Our target is the growth inhibitor PemK from Flavobacteriaceae: MAFQRGDIVMVYFDLPYSETNDSHPAIIISNEDVYEEDGLYICVMMTSSTNNDKYSFIVTDDMLVKKNNKPFSQVRCHLISNIEHDAIKSGCVNSMKSTSVDRLVARISTVVLS

The starting binder is a nanobody: QWQLVESGGGLVQAGGSLRLSCTASGFTTLMRETAWYRQTAGNEREWVAFIDSDGDTNYAKSVKGRFTISRDNAKNTVYLQMNSLKPEDTAVYYCATAFEDLEEDQVKIYWGQGTPVTVSS

A model of the two together, with the target as the first chain:
């Protein structure tokens, strides 16, 4: 079925002239209506990079529904994309708790959309 | 003023042991999820071990079975017990912890300055 706001998924990006077909982790931030109306998800790219800048949203273990047991990851607040359902490699690998997604969205608003 | 201080590094013979400490000072709360990284000259930092807020642990494949991460909340300290040390474990070891920055309403990763470990053959 449809993925939900807060779901962390592996996404295939088909870039022009790219010979690499890599999947990347991303978090869905769009609500259910976006998918119901347009068949799309709005997502933000994640990375395991340890570099901090103003676009970093650090993900901690208490923000996740399932234990990750991995060192810190971050959401790259400025790397926002829309994707279709079939761009998602497989099922959801984890989810961010709703209150933590609210914090992420507020951070995006503050550092990207203000 | 907050600070992470690593200690316990030094020179040790192969097969020996060291215990590293990472102590948080100036924080009003306990360390949350905490990781140890290590770095050799000219290379990126390499993850070594992780302990989450519940005390559950995970390790890089290269150290699993030899290294143990643990936490002492009474001292606000995280340890890395390193046994059966090998020359390839030679590196500067850094601890990193998550801390809630209340002024900016975001989580930040804080890094220590590092403690060097040399394992001679």
């Amino acid at each position: 079925m449809a993925f939900q706001r807060g779901d962390i998924v592996m996404v295939y990006f088909d870039l022009p002239y790219s010979e690499t077909n890599d999947s990347h982790p991303a978090i869905i931030i769009s609500n259910e209506d976006v998918y119901e109306e347009d068949g799309l998800y709005i997502c933000v790219m994640m990375t395991s990079s340890t570099n901090n800048d103003k676009y970093s949203f650090i993900v901690t273990d208490d923000m996740l529904v399932k234990k990750n047991n991995k060192p810190f990851s971050q959401v790259r607040c400025h790397l926002i994309s829309n994707i279709e359902h079939d761009a998602i490699k497989s099922g959801c690998v984890n989810s961010m708790k709703s209150t933590s997604v609210d914090r992420l969205v507020a951070r995006i608003s503050t550092v990207v959309l203000s | 003023q907050w600070q992470l201080v690593e200690s316990g590094g030094g020179l040790v013979q192969a097969g020996g042991s060291l215990r590293l400490s990472c102590t948080a000072s100036g924080f009003t709360t306990l360390m949350r999820e905490t990781a140890w990284y290590r770095q050799t000259a000219g290379n990126e930092r390499e993850w070594v071990a992780f302990i989450d807020s519940d005390g559950d642990t995970n390790y890089a494949k290269s150290v699993k079975g030899r290294f143990t991460i643990s936490r002492d909340n009474a001292k606000n300290t995280v340890y890395l017990q390193m046994n059966s040390l090998k020359p390839e474990d030679t590196a500067v070891y850094y601890c990193a912890t998550a801390f809630e920055d209340l002024e900016e309403d975001q989580v930040k990763i804080y890094w220590g300055q590092g403690t060097p470990v040399t394992v001679s053959s």

Residues are numbered sequentially along each chain, without an antibody numbering scheme. Every structure and every change in binding here is computed by a model, and none is measured.

The site spans loops, strand and helices of PemK. The nanobody's first binding loop, CDR1, lies against the target's Thr60, Asp61 and Asp62. CDR2 meets the target loop running from Lys67 to Pro71, and CDR3 covers the target's Ile58, Met63 and Phe72, along with Arg103 and Arg107. Framework residues add contacts with the target's Thr50 and Pro71.

We begin with two substitutions in CDR3, alanine 98 to valine and isoleucine 109 to glutamate, which together are predicted to leave binding about the same. Val98 rests against the target's Phe72, which alanine only grazes. Glu109 keeps its contact with that ring but trades the target's Ile58 for a hydrogen bond to Asn52. Gains and losses may cancel, and the starting design remains the running best.

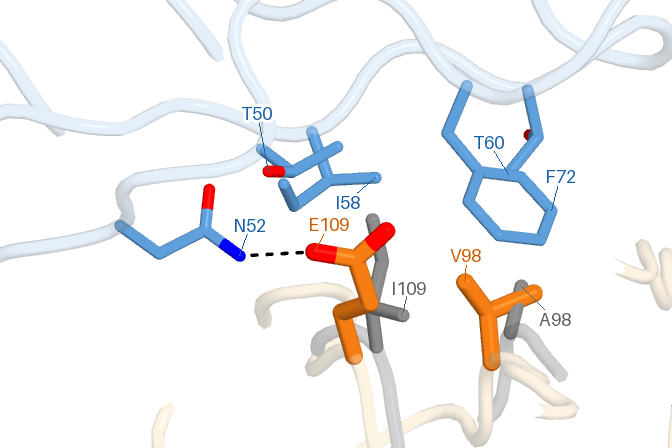
Isoleucine 109 to glutamate and alanine 98 to valine, with old side chains in gray, new ones in orange, and target residues including Asn52, Ile58 and Phe72 in blue. Throughout, dashed lines are the polar contacts of just the one model drawn; the text goes by what most predictions agree on, which may be fewer bonds.

Changing glutamine 106 to isoleucine, also in CDR3, is predicted to improve binding. The glutamine makes a hydrogen bond to the target's Arg107, whereas the isoleucine lies against that residue. Arginine has a hydrocarbon stem beneath its charged tip, and covering it may be worth more than a hydrogen bond that water could also supply. This variant becomes the running best.

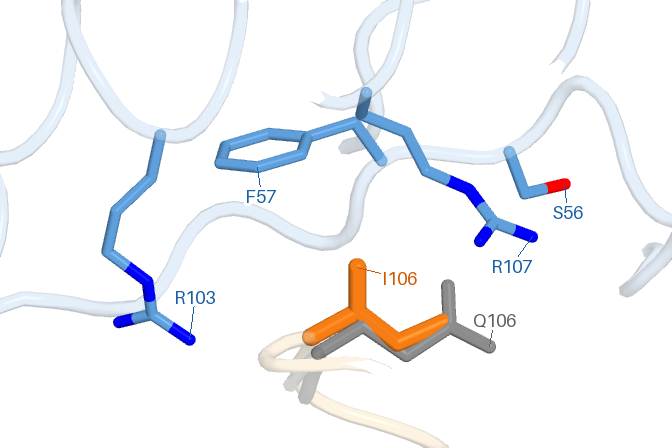
Glutamine 106 to isoleucine, with the target's Phe57, Arg103 and Arg107.

The next variant changes glutamate 100 to aspartate and aspartate 105 to glutamate, and it is predicted to impair binding. Both original CDR3 residues form salt bridges with the target's Arg103, and Asp105 adds a hydrogen bond from its backbone. All of these disappear. The net charge is unchanged, which suggests that each acid needs a particular reach to meet the arginine. Neither substitution is kept.

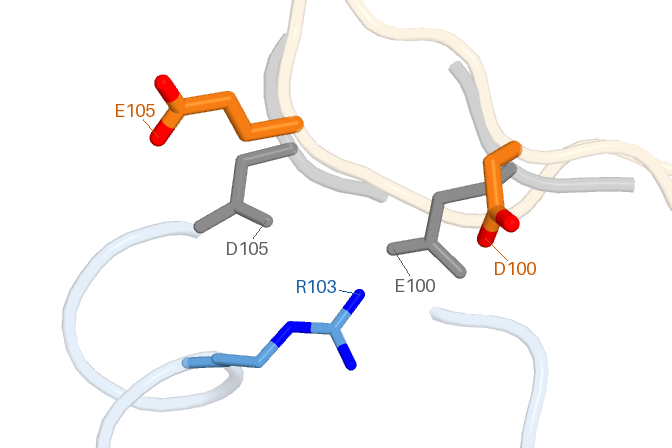
Aspartate 105 to glutamate and glutamate 100 to aspartate, with the target's Arg103.

Aspartate 52 to glycine, combined with glutamate 104 to aspartate, is predicted to impair binding too. In CDR2, glycine gives up a salt bridge to the target's Lys67. In CDR3, the shorter acid loses the bridge that Glu104 makes to the target's Arg107. Either loss could be responsible, and the running best stands.

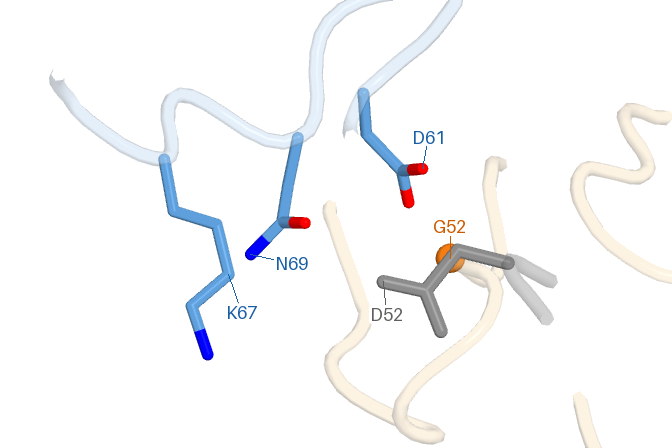
Aspartate 52 to glycine, with the target's Asp61, Lys67 and Asn69.

Now take glutamate 33 to aspartate with isoleucine 109 to valine, a pair that is predicted to improve binding. In CDR1, Asp33 still touches the target's Thr60 and hydrogen bonds to the backbone of Asp61, though it lets go of Phe72. Val109 retains the contacts with the target's Ile58 and Phe72. Meanwhile, the binder's Phe50 and Asp52 settle against the target's Asp61, and the binder's Tyr37 reaches the target's Pro71. Shorter side chains may let these surfaces fit more closely, although we cannot credit either substitution alone. Both enter the running best.

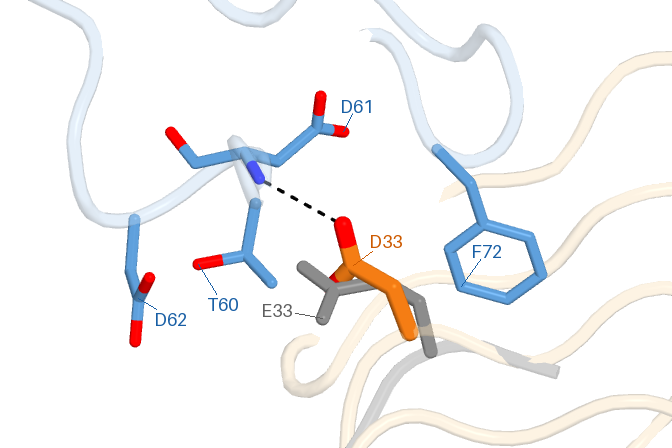
Glutamate 33 to aspartate, with the target's Thr60, Asp61, Asp62 and Phe72.

With aspartate 52 to lysine, predicted binding hardly moves. Salt bridges from the binder's positions 52 and 56 to the target's Lys67 are lost. In exchange, the lysine removes a negative charge beside the target's Asp61 and hydrogen bonds to the target's backbone at Asn68. It looks like an even trade, and we keep Asp52.

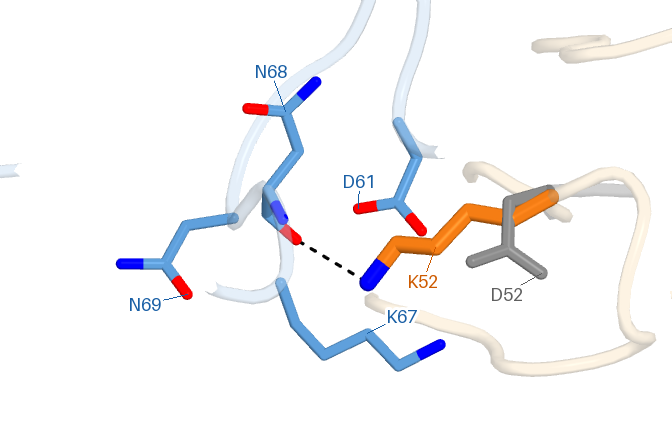
Aspartate 52 to lysine, with the target's Asp61, Lys67 and Asn68.

Threonine 57 to tryptophan is predicted to make no real difference. Either side chain at this CDR2 position only brushes the target's Asn69, so the large ring apparently finds little to grip or collide with. The running best is unchanged.

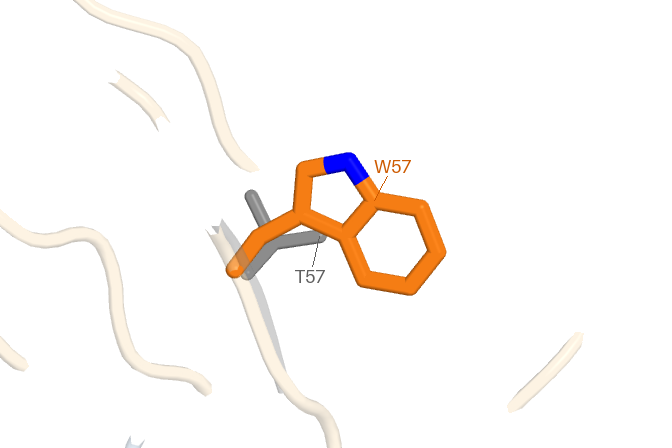
Threonine 57 to tryptophan, with no target residue near enough to draw.

A variant carrying aspartate 33 to isoleucine and isoleucine 106 to phenylalanine is predicted to impair binding severely. Ile33 touches the target's Thr60, Pro71 and Phe72, but its hydrocarbon side chain cannot hydrogen bond to the backbone of Asp61. Phe106 stays against the target's Arg107 while losing Phe57, which Ile106 reaches in the running best. The binder's Asn58 also loses its hydrogen bond to the target's Asn69. New bonds from the binder's Ser53 to the target's Asp61 apparently fail to compensate, and both substitutions are dropped.

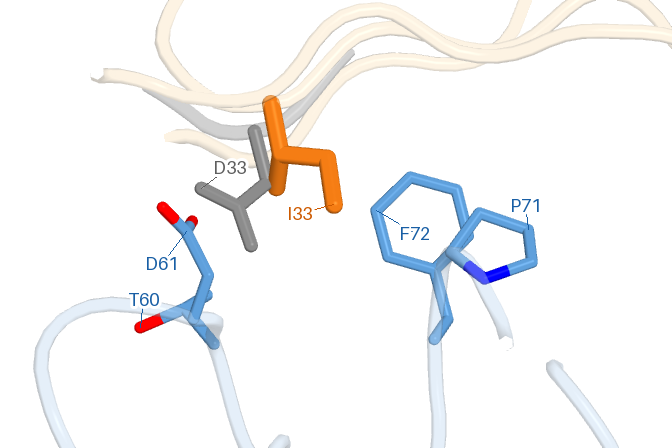
Aspartate 33 to isoleucine, with the target's Thr60, Asp61, Pro71 and Phe72.

On its own, alanine 98 to glutamate is predicted to impair binding sharply. The glutamate presses against the target's Thr60 and Phe72, which alanine scarcely reaches, and the binder's Asp33 loses its contact with Thr60. Valine is tolerated here in the earlier paired variant, so the likely cost is a longer, charged side chain partly shut away from water with no positive partner. Ala98 stays.

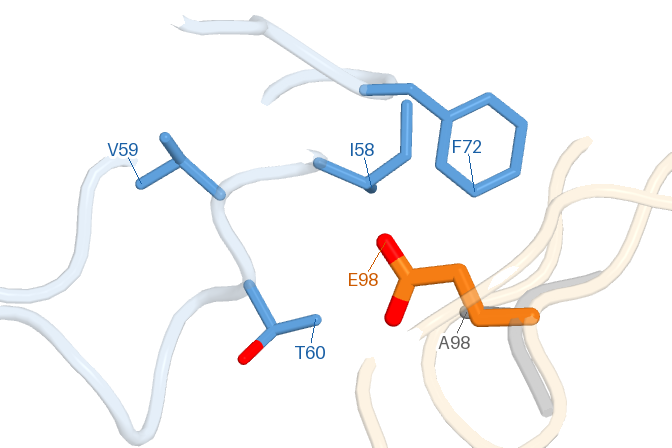
Alanine 98 to glutamate, with the target's Ile58, Thr60 and Phe72.

Back in CDR1, arginine 32 to lysine together with threonine 34 to serine is predicted to improve binding. Lys32 preserves the salt bridge to the target's Asp62 and rests against Thr60, where arginine makes a hydrogen bond. It also avoids the arginine's close approach to the target's positively charged Arg103. Position 34 remains at the fringe of the target's Phe72, while the binder's Asp33 and Ala98 now meet that ring. Reduced repulsion and a closer fit are both plausible, but the pair does not separate them. This is the new running best.

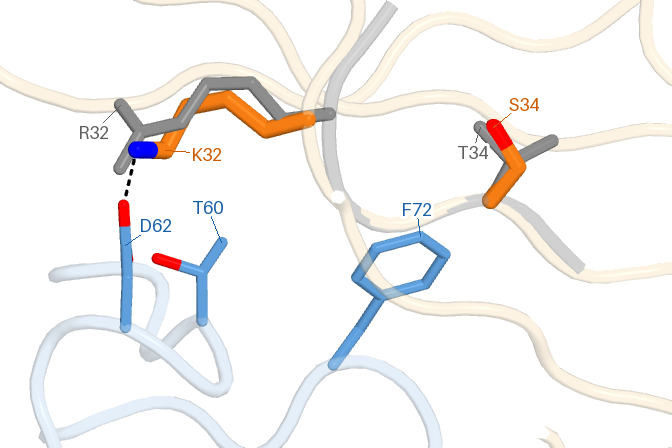
Arginine 32 to lysine and threonine 34 to serine, with the target's Thr60, Asp62 and Phe72.

Aspartate 33 to histidine is predicted to impair binding greatly. The ring still touches the target's Thr60 and Phe72, but the hydrogen bond to the backbone of Asp61 is gone, and the binder's Phe50 loses contact with the target's Asp61 and Lys70. Removing an acid from beside another acid might seem helpful, yet this single substitution suggests that the hydrogen bond and compact fit matter more. We keep Asp33.

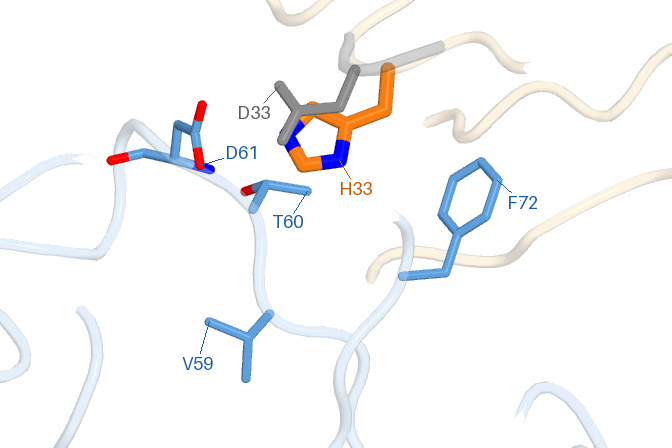
Aspartate 33 to histidine, with the target's Thr60, Asp61 and Phe72.

When we change lysine 32 to histidine and serine 34 to phenylalanine, the pair is predicted to impair binding by a wide margin. Neither new residue holds a lasting contact with PemK. The salt bridge to the target's Asp62 vanishes, and the binder's Asp33, between the two substitutions, loses its hold on the target's Thr60 and Asp61. CDR1 seems to be displaced, and the variant is set aside.

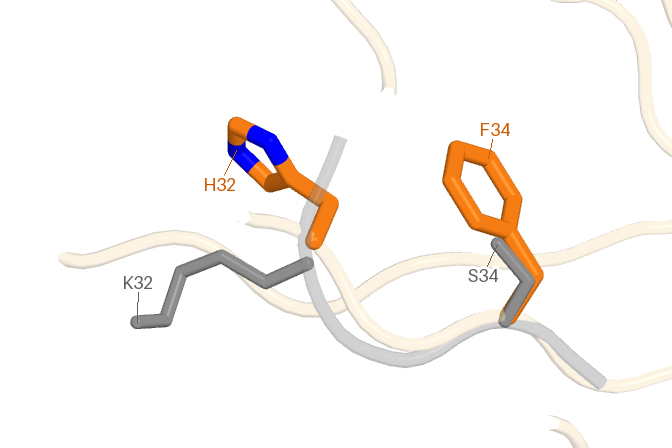
Lysine 32 to histidine and serine 34 to phenylalanine, with the old binder laid onto the new pose and no target residue near enough to draw.

Predicted binding holds steady with aspartate 52 to glutamate. The longer acid remains against the target's Asp61 but no longer forms a salt bridge with Lys67. The binder's Asp54 and Asp56 still pair with that lysine, which may cushion the loss. The running best retains Asp52.

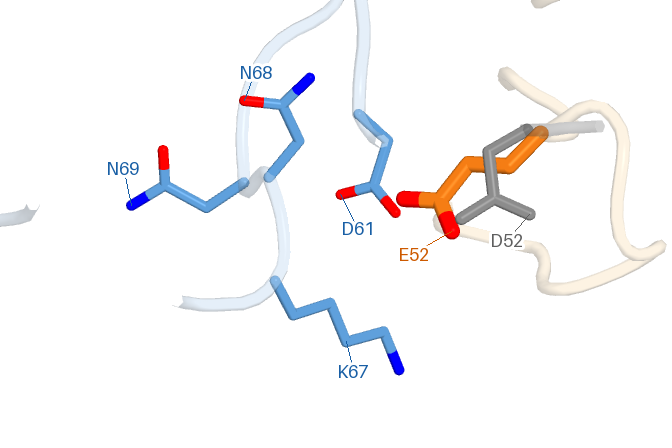
Aspartate 52 to glutamate, with the target's Asp61, Lys67 and Asn68.

Together, aspartate 33 to arginine and serine 34 to arginine are predicted to impair binding heavily. Arg33 gains a salt bridge to the target's Asp61 and hydrogen bonds to the target's backbone at Lys70 and Pro71, while Arg34 finds no stable partner. However, position 33 gives up Thr60 and the backbone of Asp61, and CDR2 loses some packing. The new bonds may not repay these losses and the cost of fitting in two long, positive side chains. Neither is carried forward.

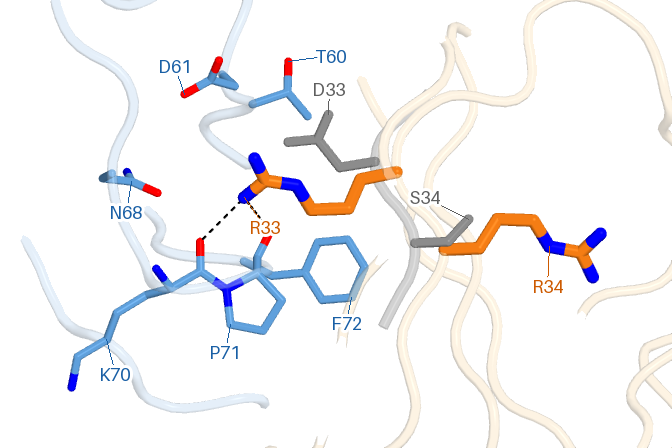
Aspartate 33 to arginine and serine 34 to arginine, with the target's Thr60, Asp61, Lys70, Pro71 and Phe72.

Aspartate 52 to lysine returns, now with threonine 97 to tyrosine, and binding is predicted to stay level. Lys52 again exchanges the salt bridge to the target's Lys67 for a hydrogen bond to the backbone of Asn68. In CDR3, Tyr97 only skims the target's Phe72, as threonine does. The running best stays as it is.

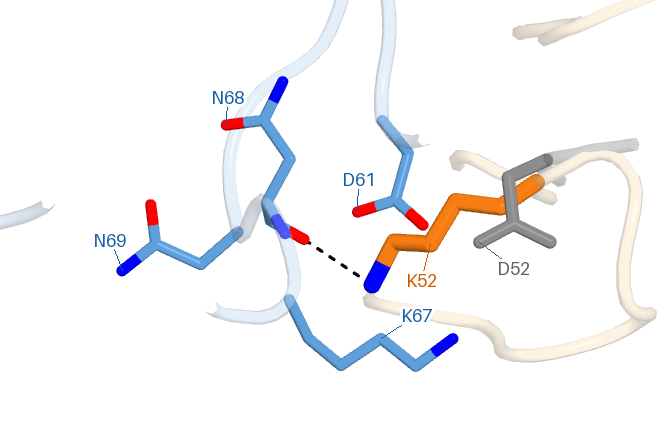
Aspartate 52 to lysine, with the target's Asp61, Lys67, Asn68 and Asn69.

Changing aspartate 54 to tryptophan in CDR2 leaves predicted binding much the same. The ring lies against the target's Asp61 and Asp62, while the binder's positions 52 and 54 lose their salt bridges to the target's Lys67. Added surface contact may offset the lost charge pairing. Asp54 is retained.

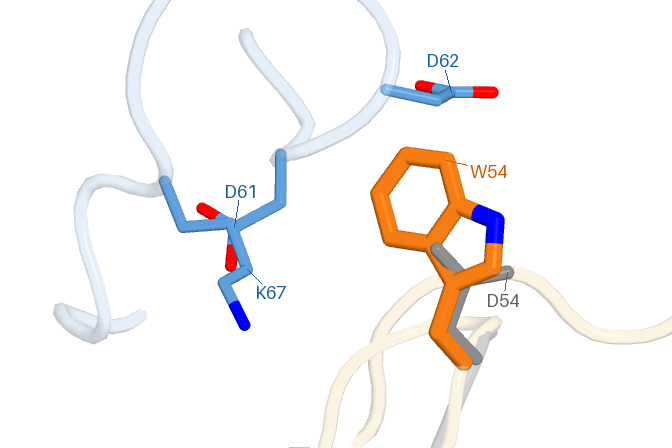
Aspartate 54 to tryptophan, with the target's Asp61, Asp62 and Lys67.

Threonine 57 to leucine is predicted to be neutral. Threonine's glancing contact with the target's Asn69 gives way to no consistent contact at all. As with tryptophan, this suggests a side chain at the margin of the interface, and Thr57 remains.

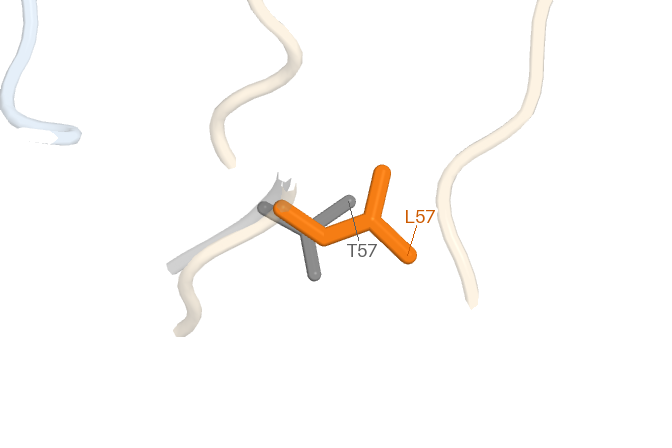
Threonine 57 to leucine, with no target residue near enough to draw.

The best design overall is therefore the variant with Lys32, Asp33, Ser34, Ile106 and Val109. Its interface is modelled with confidence, and it is predicted to bind far better than the starting design.

Here is its sequence: QWQLVESGGGLVQAGGSLRLSCTASGFTTLMKDSAWYRQTAGNEREWVAFIDSDGDTNYAKSVKGRFTISRDNAKNTVYLQMNSLKPEDTAVYYCATAFEDLEEDIVKVYWGQGTPVTVSS

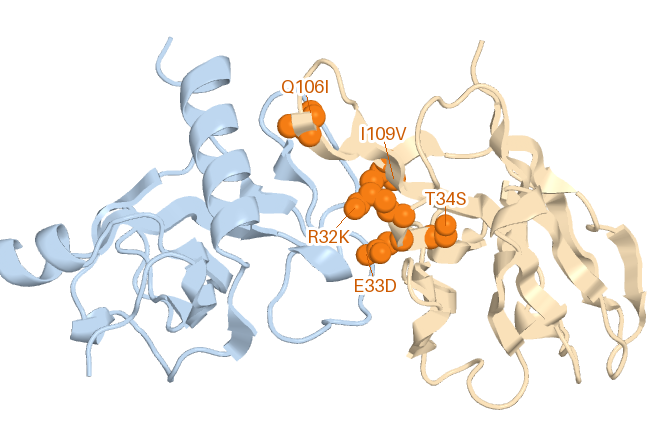
The whole final complex, with the target in pale blue, the binder in pale orange, and side chains that differ from the start as orange spheres.

So what does PemK want from a binder? In CDR1, the predictions favor a short aspartate at position 33, hydrogen bonded to the backbone of the target's Asp61, beside a lysine at 32 that pairs with the target's Asp62. In CDR3, they favor acids of suitable reach: Glu100 and Asp105 for the target's Arg103, and Glu104 for its Arg107, although that evidence comes from paired substitutions. They also favor branched hydrophobic side chains, with Ile106 against the target's Phe57 and Arg107, and Val109 against its Ile58 and Phe72.

The binder's aromatic Tyr37, Trp47, Phe50 and Trp111 cover the target's loops, though none is varied here. The CDR2 acids around the target's Lys67 tolerate several replacements, and position 57 appears permissive. For predicted binding, the things to avoid are a glutamate at 98, changes that pull the CDR3 acids off their arginines, and bulky CDR1 substitutions that break the hold of position 33 on the backbone of the target's Asp61.